The target was a FabA/FabZ beta-hydroxyacyl-(acyl-carrier-protein) dehydratase from Flavobacteriaceae, with this sequence: MLIKGFYTVLKTTVVDTNTIHVTIKLNKDHDVFNGHFPGNPITPGVCMIQTIKEITQDQVNSTLFLQTISNIKFTALINPNINAELILELSIIEDNNTVKIKNITKFTDGTIALKCNGTFIKN

The starting design was an 87-residue minibinder: SNELKYIVLGVGLKDGKYIVAIMNEDGKIEEYELEKDKDNYVRGTLKLDGKEINFTIKLKKDPKDPLDKMFEIHSLLDKIIFDIFNQ

This is the structural model for those sequences.
């Protein structure tokens, strides 16, 4: 399931061999926010997981299937009417058909909004 | 535009089971493990605000990627929680 038009990638910075920082801007007018919630858009965690998956797929040039997402910690609500820009700090390690990630998602001021770890299987 | 009492923050997948994270208005996050039932049924019991909420939902999709099921679970639980607690 692709969430068309949910975000745009503004910048990708390679930090080291396994780590990138990806700056995205959420589309506050996306249909997902109409039902979540009227007048108070709150980004669903599954939308962030899908975003992380899509960015990871681009980095590894492979279609990925989710195996595990764990240690999901929300430390701030992501409201695109208040702040739509996020920086995803992604550590990506490939081992044959397995792709493991660590993600820290921050607002541009450095405040952490979301942390999670994930394991994907290449298709 | 009003305060939300409970919000489904996300759905995880650990050891073959779906985990739902729900936040209250004070920012406390609780996690609930859901059970897979036969043929795309998912069921669970939530304990929110002293209420025990039992639910069974039928997923329409049988996708290769479990993330698509997690989207459907999130959406259905959002509606259930909103209808019960958020006015």
């Amino acid at each position: 399931m692709l969430i068309k038009g949910f975000y745009t990638v503004l910048k990708t910075t390679v930090v080291d061999t396994n780590t990138i920082h990806v700056t995205i801007k959420l589309n506050k007018d996306h249909d997902v926010f109409n039902g979540h919630f009227p007048g108070n858009p709150i980004t669903p965690g599954v939308c962030m997981i899908q975003t992380i998956k899509e960015i990871t797929q681009d980095q590894v040039n492979s279609t990925l299937f989710l195996q595990t997402i764990s240690n999901i910690k929300f430390t701030a609500l992501i409201n695109p009417n208040i702040n739509a820009e996020l920086i995803l700090e992604l550590s990506i390690i490939e081992d044959n058909n397995t792709v493991k990630i660590k993600n820290i998602t921050k607002f541009t001021d450095g405040t952490i909004a979301l942390k999670c770890n994930g394991t994907f299987i290449k298709n | 535009s009003n305060e939300l009492k409970y919000i489904v923050l996300g759905v995880g997948l650990k050891d073959g089971k779906y985990i739902v994270a729900i936040m209250n208005e004070d920012g406390k996050i609780e996690e609930y493990e859901l059970e897979k039932d036969k043929d795309n049924y998912v069921r669970g019991t939530l304990k929110l605000d002293g209420k025990e909420i039992n639910f069974t939902i039928k997923l329409k999709k049988d996708p290769k990627d479990p993330l698509d099921k997690m989207f459907e679970i999130h959406s259905l639980l959002d509606k259930i929680i909103f209808d019960i607690f958020n006015q």

The site combined a target helix running through G45, V46, I49, Q50 and K53, strands bearing L66, I69 and F74, and a loop holding H36 and F37. The binder's first strand made backbone hydrogen bonds to target G45 and I69. Its helix lay across the target helix and extended to H36 and F37, and its D65 formed a salt bridge with target K53. All structures and binding changes described here came from computation, and none was measured in the lab.

## Candidate 1: positions 71 and 74

Two mutations in the binder's helix, F to M at position 71 and H to Q at position 74, together came out ahead of the starting design in the prediction. F71 had touched target I3, V46, C47 and Q50, whereas M71 kept only V46 and Q50. Q74 lay against target P44 and V46, as the histidine had, and binder K64 and D65 lost contact with target F65.

Flexible side chains may have fitted against the target helix more comfortably than rigid rings, though neither mutation could be credited separately. Both were kept, and this became the working design.

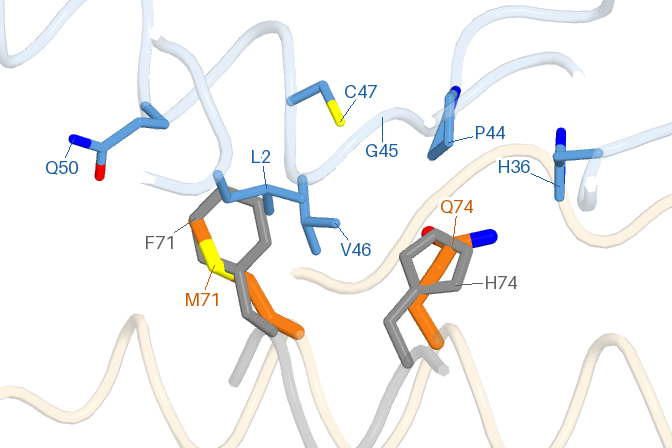
F to M at position 71 and H to Q at position 74 near target P44, V46, C47 and Q50, with old side chains in gray, new ones in orange and target residues in blue. These views use one predicted model apiece and draw its polar contacts as dashes; the discussion ignores those that don't recur across predictions.

## Candidate 2: position 4

With L to I at position 4, computed binding went down. This loop residue had rested on target F37, and isoleucine retained that contact while adding target N40. Binder D65 and L67 also picked up target F65 and K53, respectively. Branching next to the backbone may have suited the loop less well, but the contacts did not explain the decline.

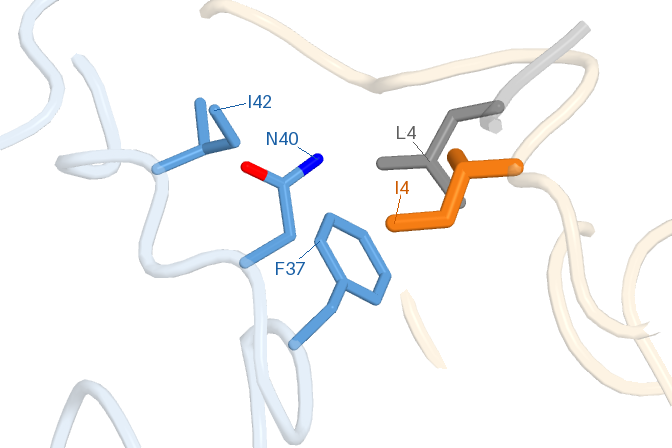
L to I at position 4, with target F37, N40 and I42.

## Candidate 3: positions 13 and 78

Combining L to N at position 13 with D to K at position 78 sharply decreased predicted affinity. N13, in the first strand, preserved the backbone hydrogen bond to target I69. In the helix, D78 had hydrogen-bonded to target H36 and touched F37, but K78 found no lasting partner. The binder shifted, losing the salt bridge to target K53 and the contacts of its M70 and F82 with target L66 and F37.

A long, positive lysine could not accept a hydrogen bond as aspartate did, which made it a plausible cause, although N13 may have contributed.

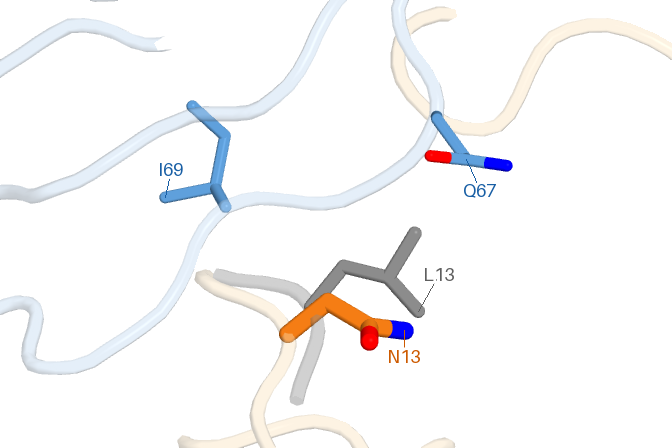
L to N at position 13, with target Q67 and I69.

## Candidate 4: position 9

The candidate carrying L to Q at position 9 scored below the working design. Glutamine maintained both of this strand residue's interactions, the backbone hydrogen bond to target G45 and the contact with target F74. The difference probably lay in the chemistry: a polar amide is costly to bury against an aromatic ring, where leucine is well suited.

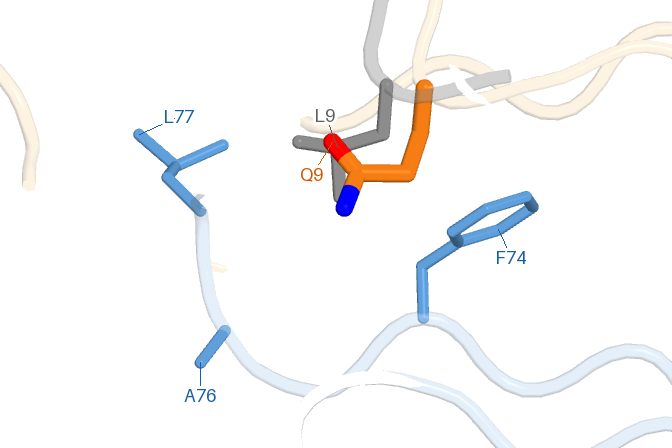
L to Q at position 9, with target F74, A76 and L77.

## Candidate 5: position 29

Computed binding was essentially unchanged by I to V at position 29. Isoleucine, in the binder's third strand, had leaned on target F74, and the shorter valine only grazed it. That contact appeared to matter little, at least when the replacement was still hydrophobic and suited to a strand. The working design retained I29.

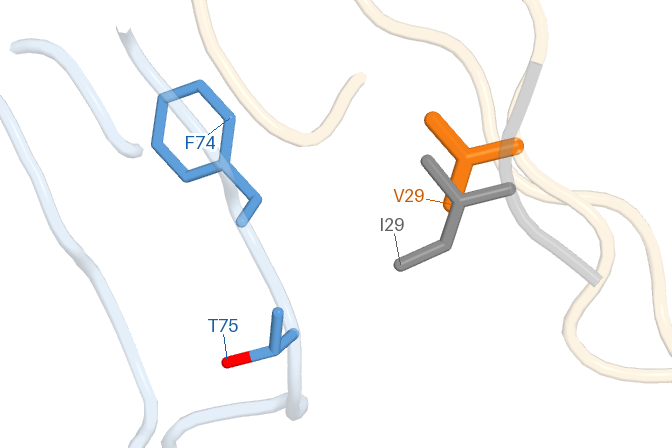
I to V at position 29, with target F74 and T75.

## Candidate 6: position 65

Changing D to S at position 65 put the candidate far behind in the prediction. From the loop just before the binder's helix, aspartate had paired with target K53. Serine, short and uncharged, gave up that salt bridge and touched target F65, while binder M70 lost target L66. The charge pair may therefore have helped to seat this end of the helix.

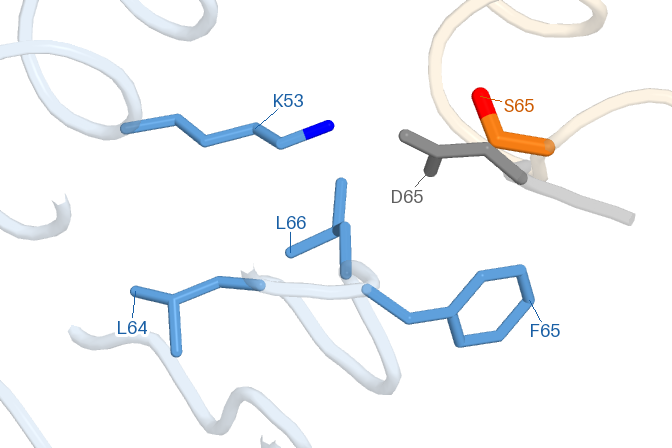
D to S at position 65, with target K53, F65 and L66.

## Candidate 7: position 74

Predicted affinity fell steeply after Q to N at position 74. Glutamine had reached both P44 and V46 on the target, but asparagine reached only V46. The two share an amide and differ by one methylene, so length was the likely issue. The earlier histidine had also reached P44, consistent with a need to span this gap.

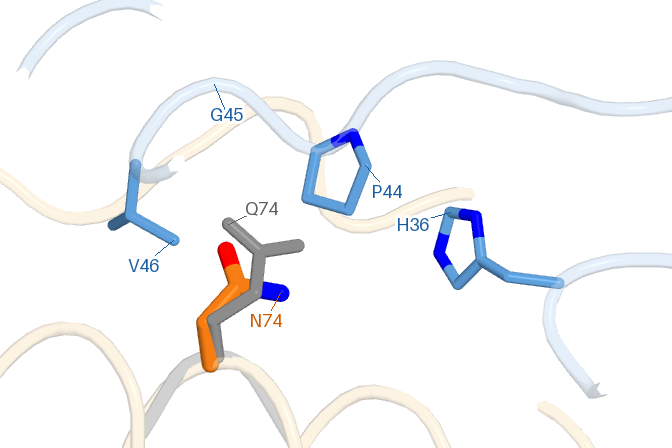
Q to N at position 74, with target H36, P44, G45 and V46.

## Candidate 8: positions 62 and 85

This candidate paired D to E at position 62, in a loop, with F to E at position 85, in the helix, and it scored below the working design. Neither position engaged the target consistently, before or after. Nearby, however, binder F82 lost target F37. Replacing an aromatic residue with a charged one may have unsettled the end of the helix, but the mutations were not tested separately.

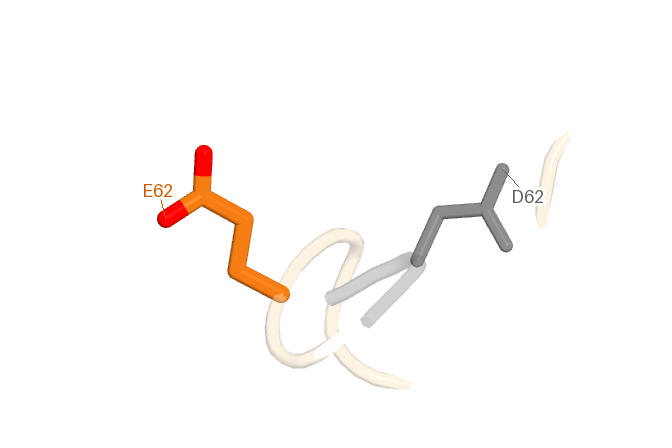
D to E at position 62, with the old binder laid onto the new pose and no target residue close enough to draw.

## Candidate 9: positions 67 and 78

L to H at position 67 and D to L at position 78 together drove computed binding far down. L67 had nestled against target I49 and Q50, and D78 had hydrogen-bonded to target H36. The mutant could not be placed reliably on the target, so its contacts were unknown. It had put a polar ring at a hydrophobic contact and removed a hydrogen-bond acceptor, and either change might have been enough.

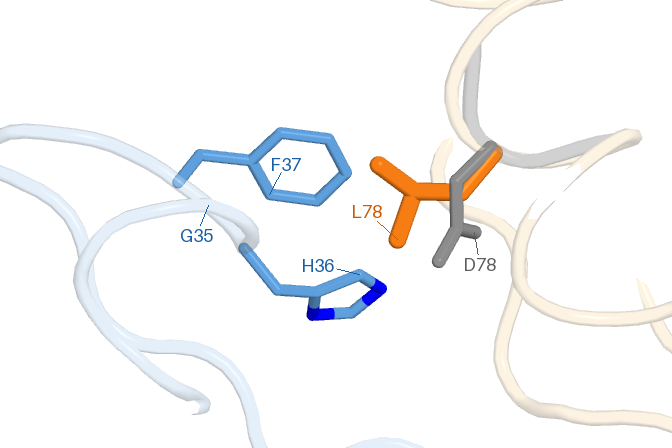
D to L at position 78, with the variant laid onto the earlier design's pose beside target G35, H36 and F37.

## Candidate 10: position 70

M to E at position 70 scored far below the working design. Methionine had extended from the binder's helix to target L66, in a hydrophobic patch that also included V46, I49 and I69. With glutamate, the prediction gave no dependable binding arrangement. Shielding a carboxylate from water among such residues would probably have been expensive.

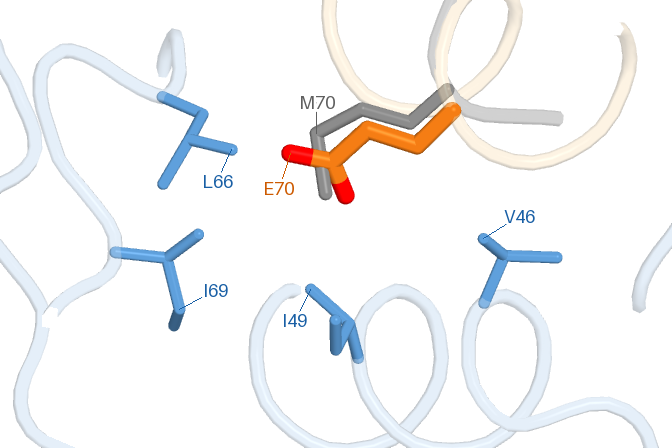
M to E at position 70, with the variant laid onto the earlier design's pose beside target V46, I49, L66 and I69.

## Candidate 11: position 67

The mutation L to F at position 67 caused a large drop in predicted affinity. Leucine's contacts with target I49 and Q50 gave way to an uncertain placement of the whole binder. Phenylalanine is also hydrophobic, so its broad, rigid shape was the more likely problem between the two helices. A poor fit for rings could also have affected the earlier histidine here.

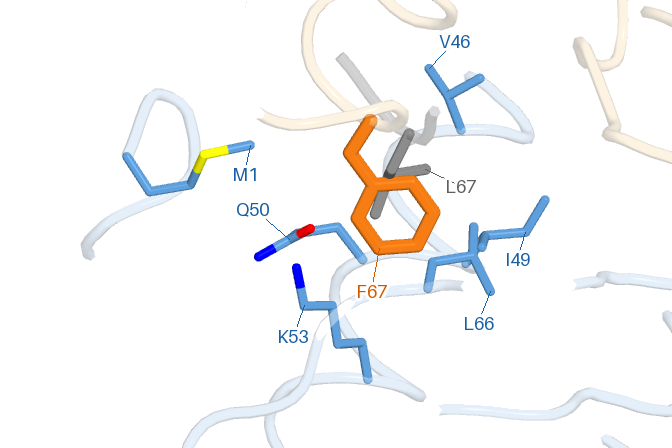
L to F at position 67, with target V46, I49, Q50, K53 and L66.

## Candidate 12: position 78

With D to E at position 78, the candidate came out far behind in the prediction. Glutamate kept the charge and the hydrogen bond to target H36, losing only the contact with F37. That small difference hardly explained so large a decline, though the extra length may have strained the fit against the target loop. Lysine and leucine had also fared badly here, each alongside another mutation, which was consistent with a specific preference for aspartate.

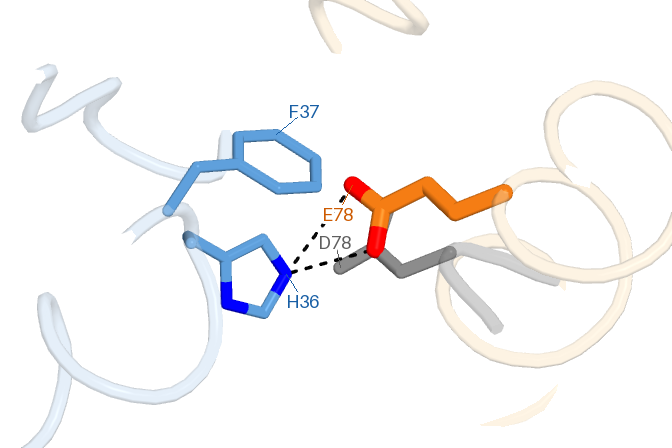
D to E at position 78, with target H36 and F37.

## Candidate 13: position 65

Computed binding decreased with D to N at position 65, though less than it had with serine. The salt bridge disappeared, and asparagine merely brushed target K53, F65 and L66. A new hydrogen bond from binder Q74 to the backbone of target G45 did not compensate. Since asparagine has nearly the shape of aspartate, the result pointed to the value of the charge, with the retained shape perhaps softening the loss.

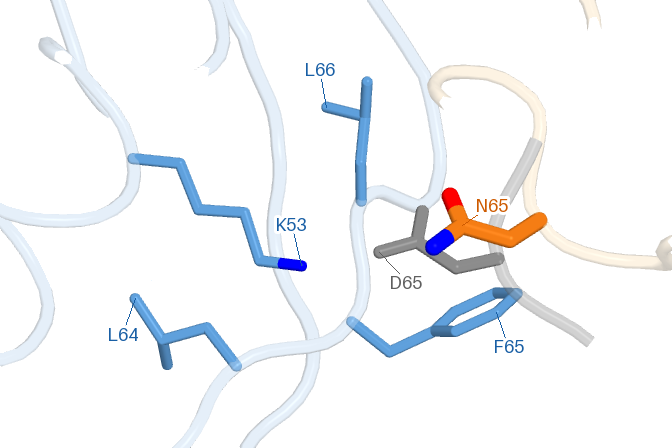
D to N at position 65, with target K53, F65 and L66.

## Candidate 14: position 70

The candidate with M to Q at position 70 fell far below the working design in the prediction. Where methionine had met target L66, no contacts could be assigned, because the binder's placement was again unreliable. Glutamine is neutral and similar in length to methionine, so charge alone was unlikely to explain the glutamate result. Both outcomes suggested that this patch required a nonpolar side chain.

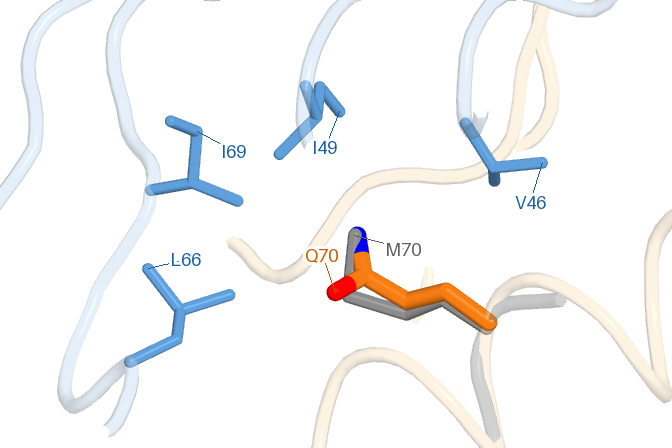
M to Q at position 70, with the variant laid onto the earlier design's pose beside target V46, I49, L66 and I69.

## Candidate 15: position 12

G to Y at position 12 increased predicted affinity. Glycine, in the first strand, had scarcely reached target I69 and I72, whereas tyrosine lay against both. Binder V8 and D15 gained backbone hydrogen bonds with target H36 and T68, respectively, and binder I7 gained target F37.

The ring probably covered hydrophobic surface that glycine had left bare. Tyrosine also favors strands more than glycine does, and may have steadied this whole edge. The mutation joined the working design.

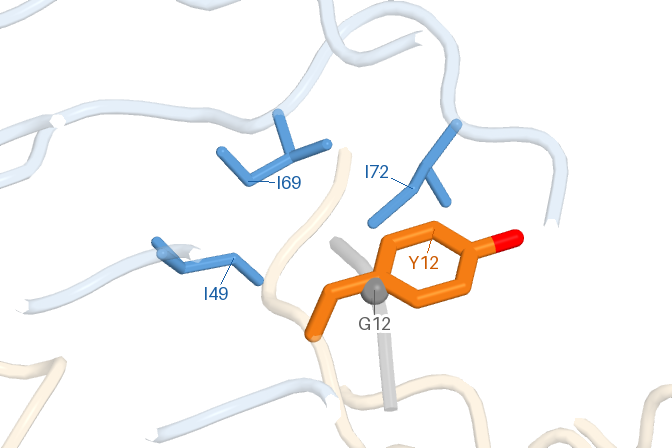
G to Y at position 12, with target I49, I69 and I72.

## Candidate 16: position 86

After N to L at position 86, the candidate came out behind in the prediction. Neither residue made a persistent target contact from this spot near the binder's C terminus, so the interface offered no explanation. Asparagine may simply have been better suited to the end of the helix.

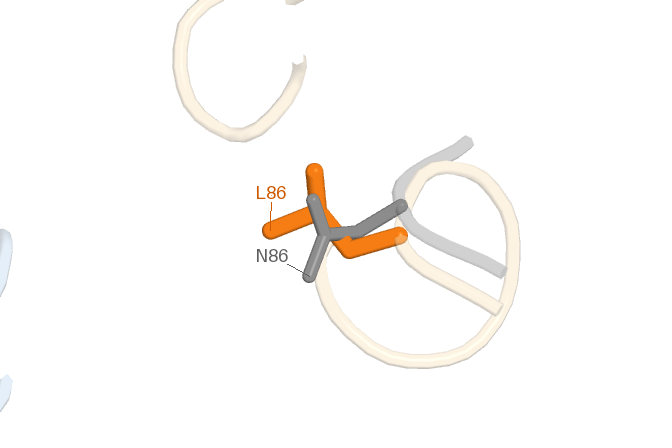
N to L at position 86, with no target residue close enough to draw.

## Candidate 17: position 66

Computed binding went down sharply with P to L at position 66. Proline had only skimmed target L66, and the new leucine made fuller contact with it, but binder V8 lost its backbone hydrogen bond to target H36. Proline suits the first turn of a helix, and its rigidity may have positioned the neighboring binder D65 and L67. That support was possibly worth more than the added contact.

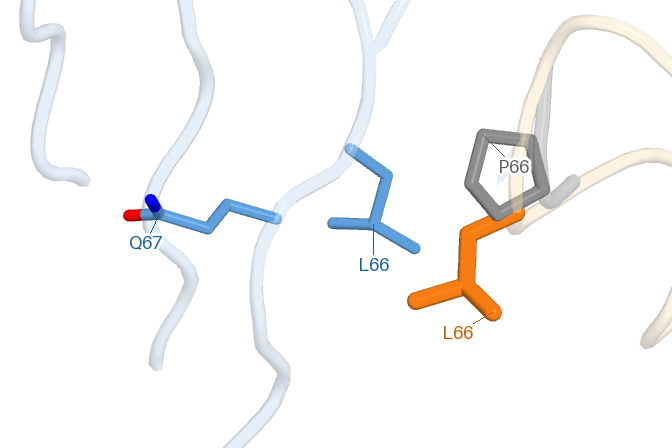
P to L at position 66 of the binder, with target L66 and Q67.

## Candidate 18: position 68

The candidate with D to L at position 68 scored above the working design. Aspartate, early in the binder's helix, had made only glancing contact with target L2, while leucine settled against it. Binder D65 lost its hydrogen bond to the backbone of target L66 but kept the salt bridge. Giving an exposed target leucine a hydrophobic partner in place of a charge seemed to outweigh that loss. L68 was carried into the working design.

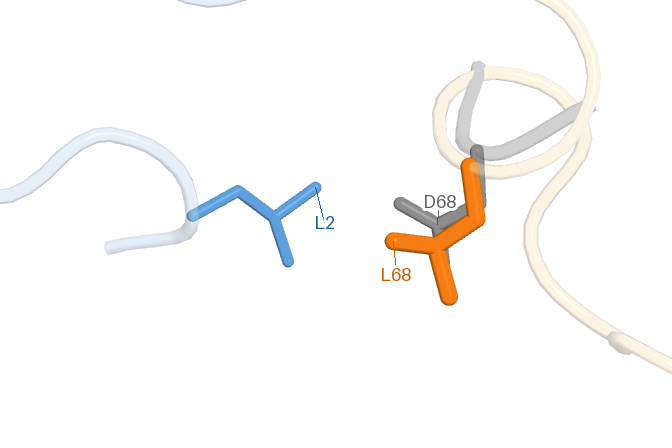
D to L at position 68, with target L2.

## Candidate 19: positions 76 and 86

Predicted affinity decreased greatly when L to K at position 76 was combined with N to L at position 86. Neither position held a stable target contact in either form. L86 alone had caused a smaller decline in the previous working design, suggesting that K76 added to the damage. Leucine at position 76 may have supported the helix within the binder's own fold, though the interface contacts could not show this.

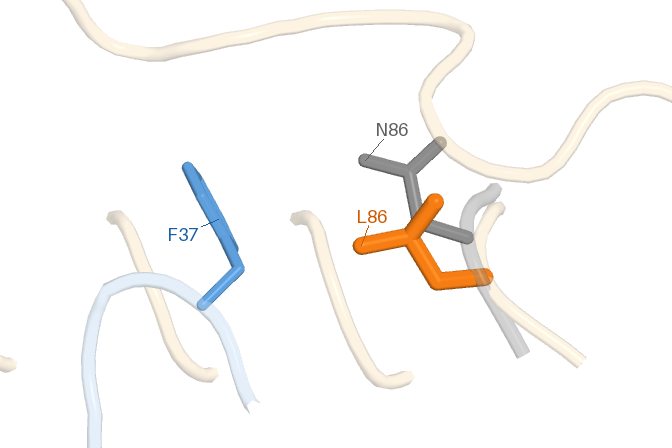
N to L at position 86, with target F37.

## The final design

Candidate 18 was the best overall, with this sequence: SNELKYIVLGVYLKDGKYIVAIMNEDGKIEEYELEKDKDNYVRGTLKLDGKEINFTIKLKKDPKDPLLKMMEIQSLLDKIIFDIFNQ

It differed from the start by G to Y at position 12, D to L at position 68, F to M at position 71 and H to Q at position 74. Its computed binding was far above that of the starting design, and its interface was predicted with confidence.

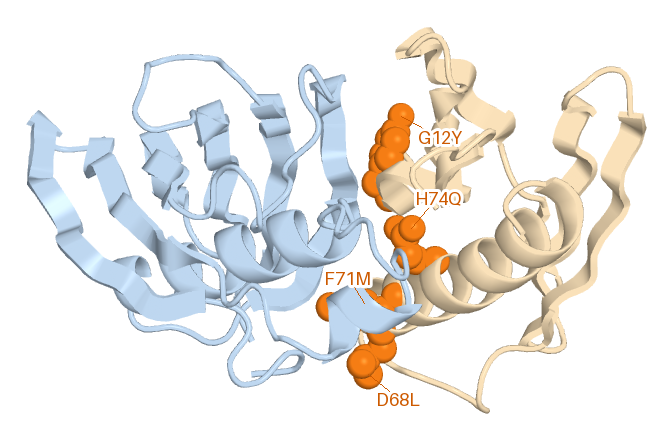
The final complex, with the target in pale blue, the binder in pale orange and the side chains that differ from the start as orange spheres.

## What this target wanted from a binder

The predictions favored a strand held to target G45 and I69 by backbone hydrogen bonds, with hydrophobic side chains along it: binder L9 against target F74, and binder Y12 over target I69 and I72. On the binder's helix, they favored leucine at position 67 against target I49 and Q50, leucine at 68 against target L2, and methionine at 70 against target V46, I49 and L66. Binder M71 and Q74 were favored as a pair, with position 74 long enough to reach target P44. Aspartates flanked these contacts, at binder position 65 for target K53 and at 78 for target H36.

The predictions disfavored polar residues at binder positions 9 and 70, a ring at 67, a shorter amide at 74, loss of charge at 65 and even a slightly longer acid at 78. They also favored leaving binder L4, P66 and N86 alone, and probably L76. The clearest single-mutation gains came from placing hydrophobic side chains where a glycine or a charged residue had left hydrophobic target surface poorly covered.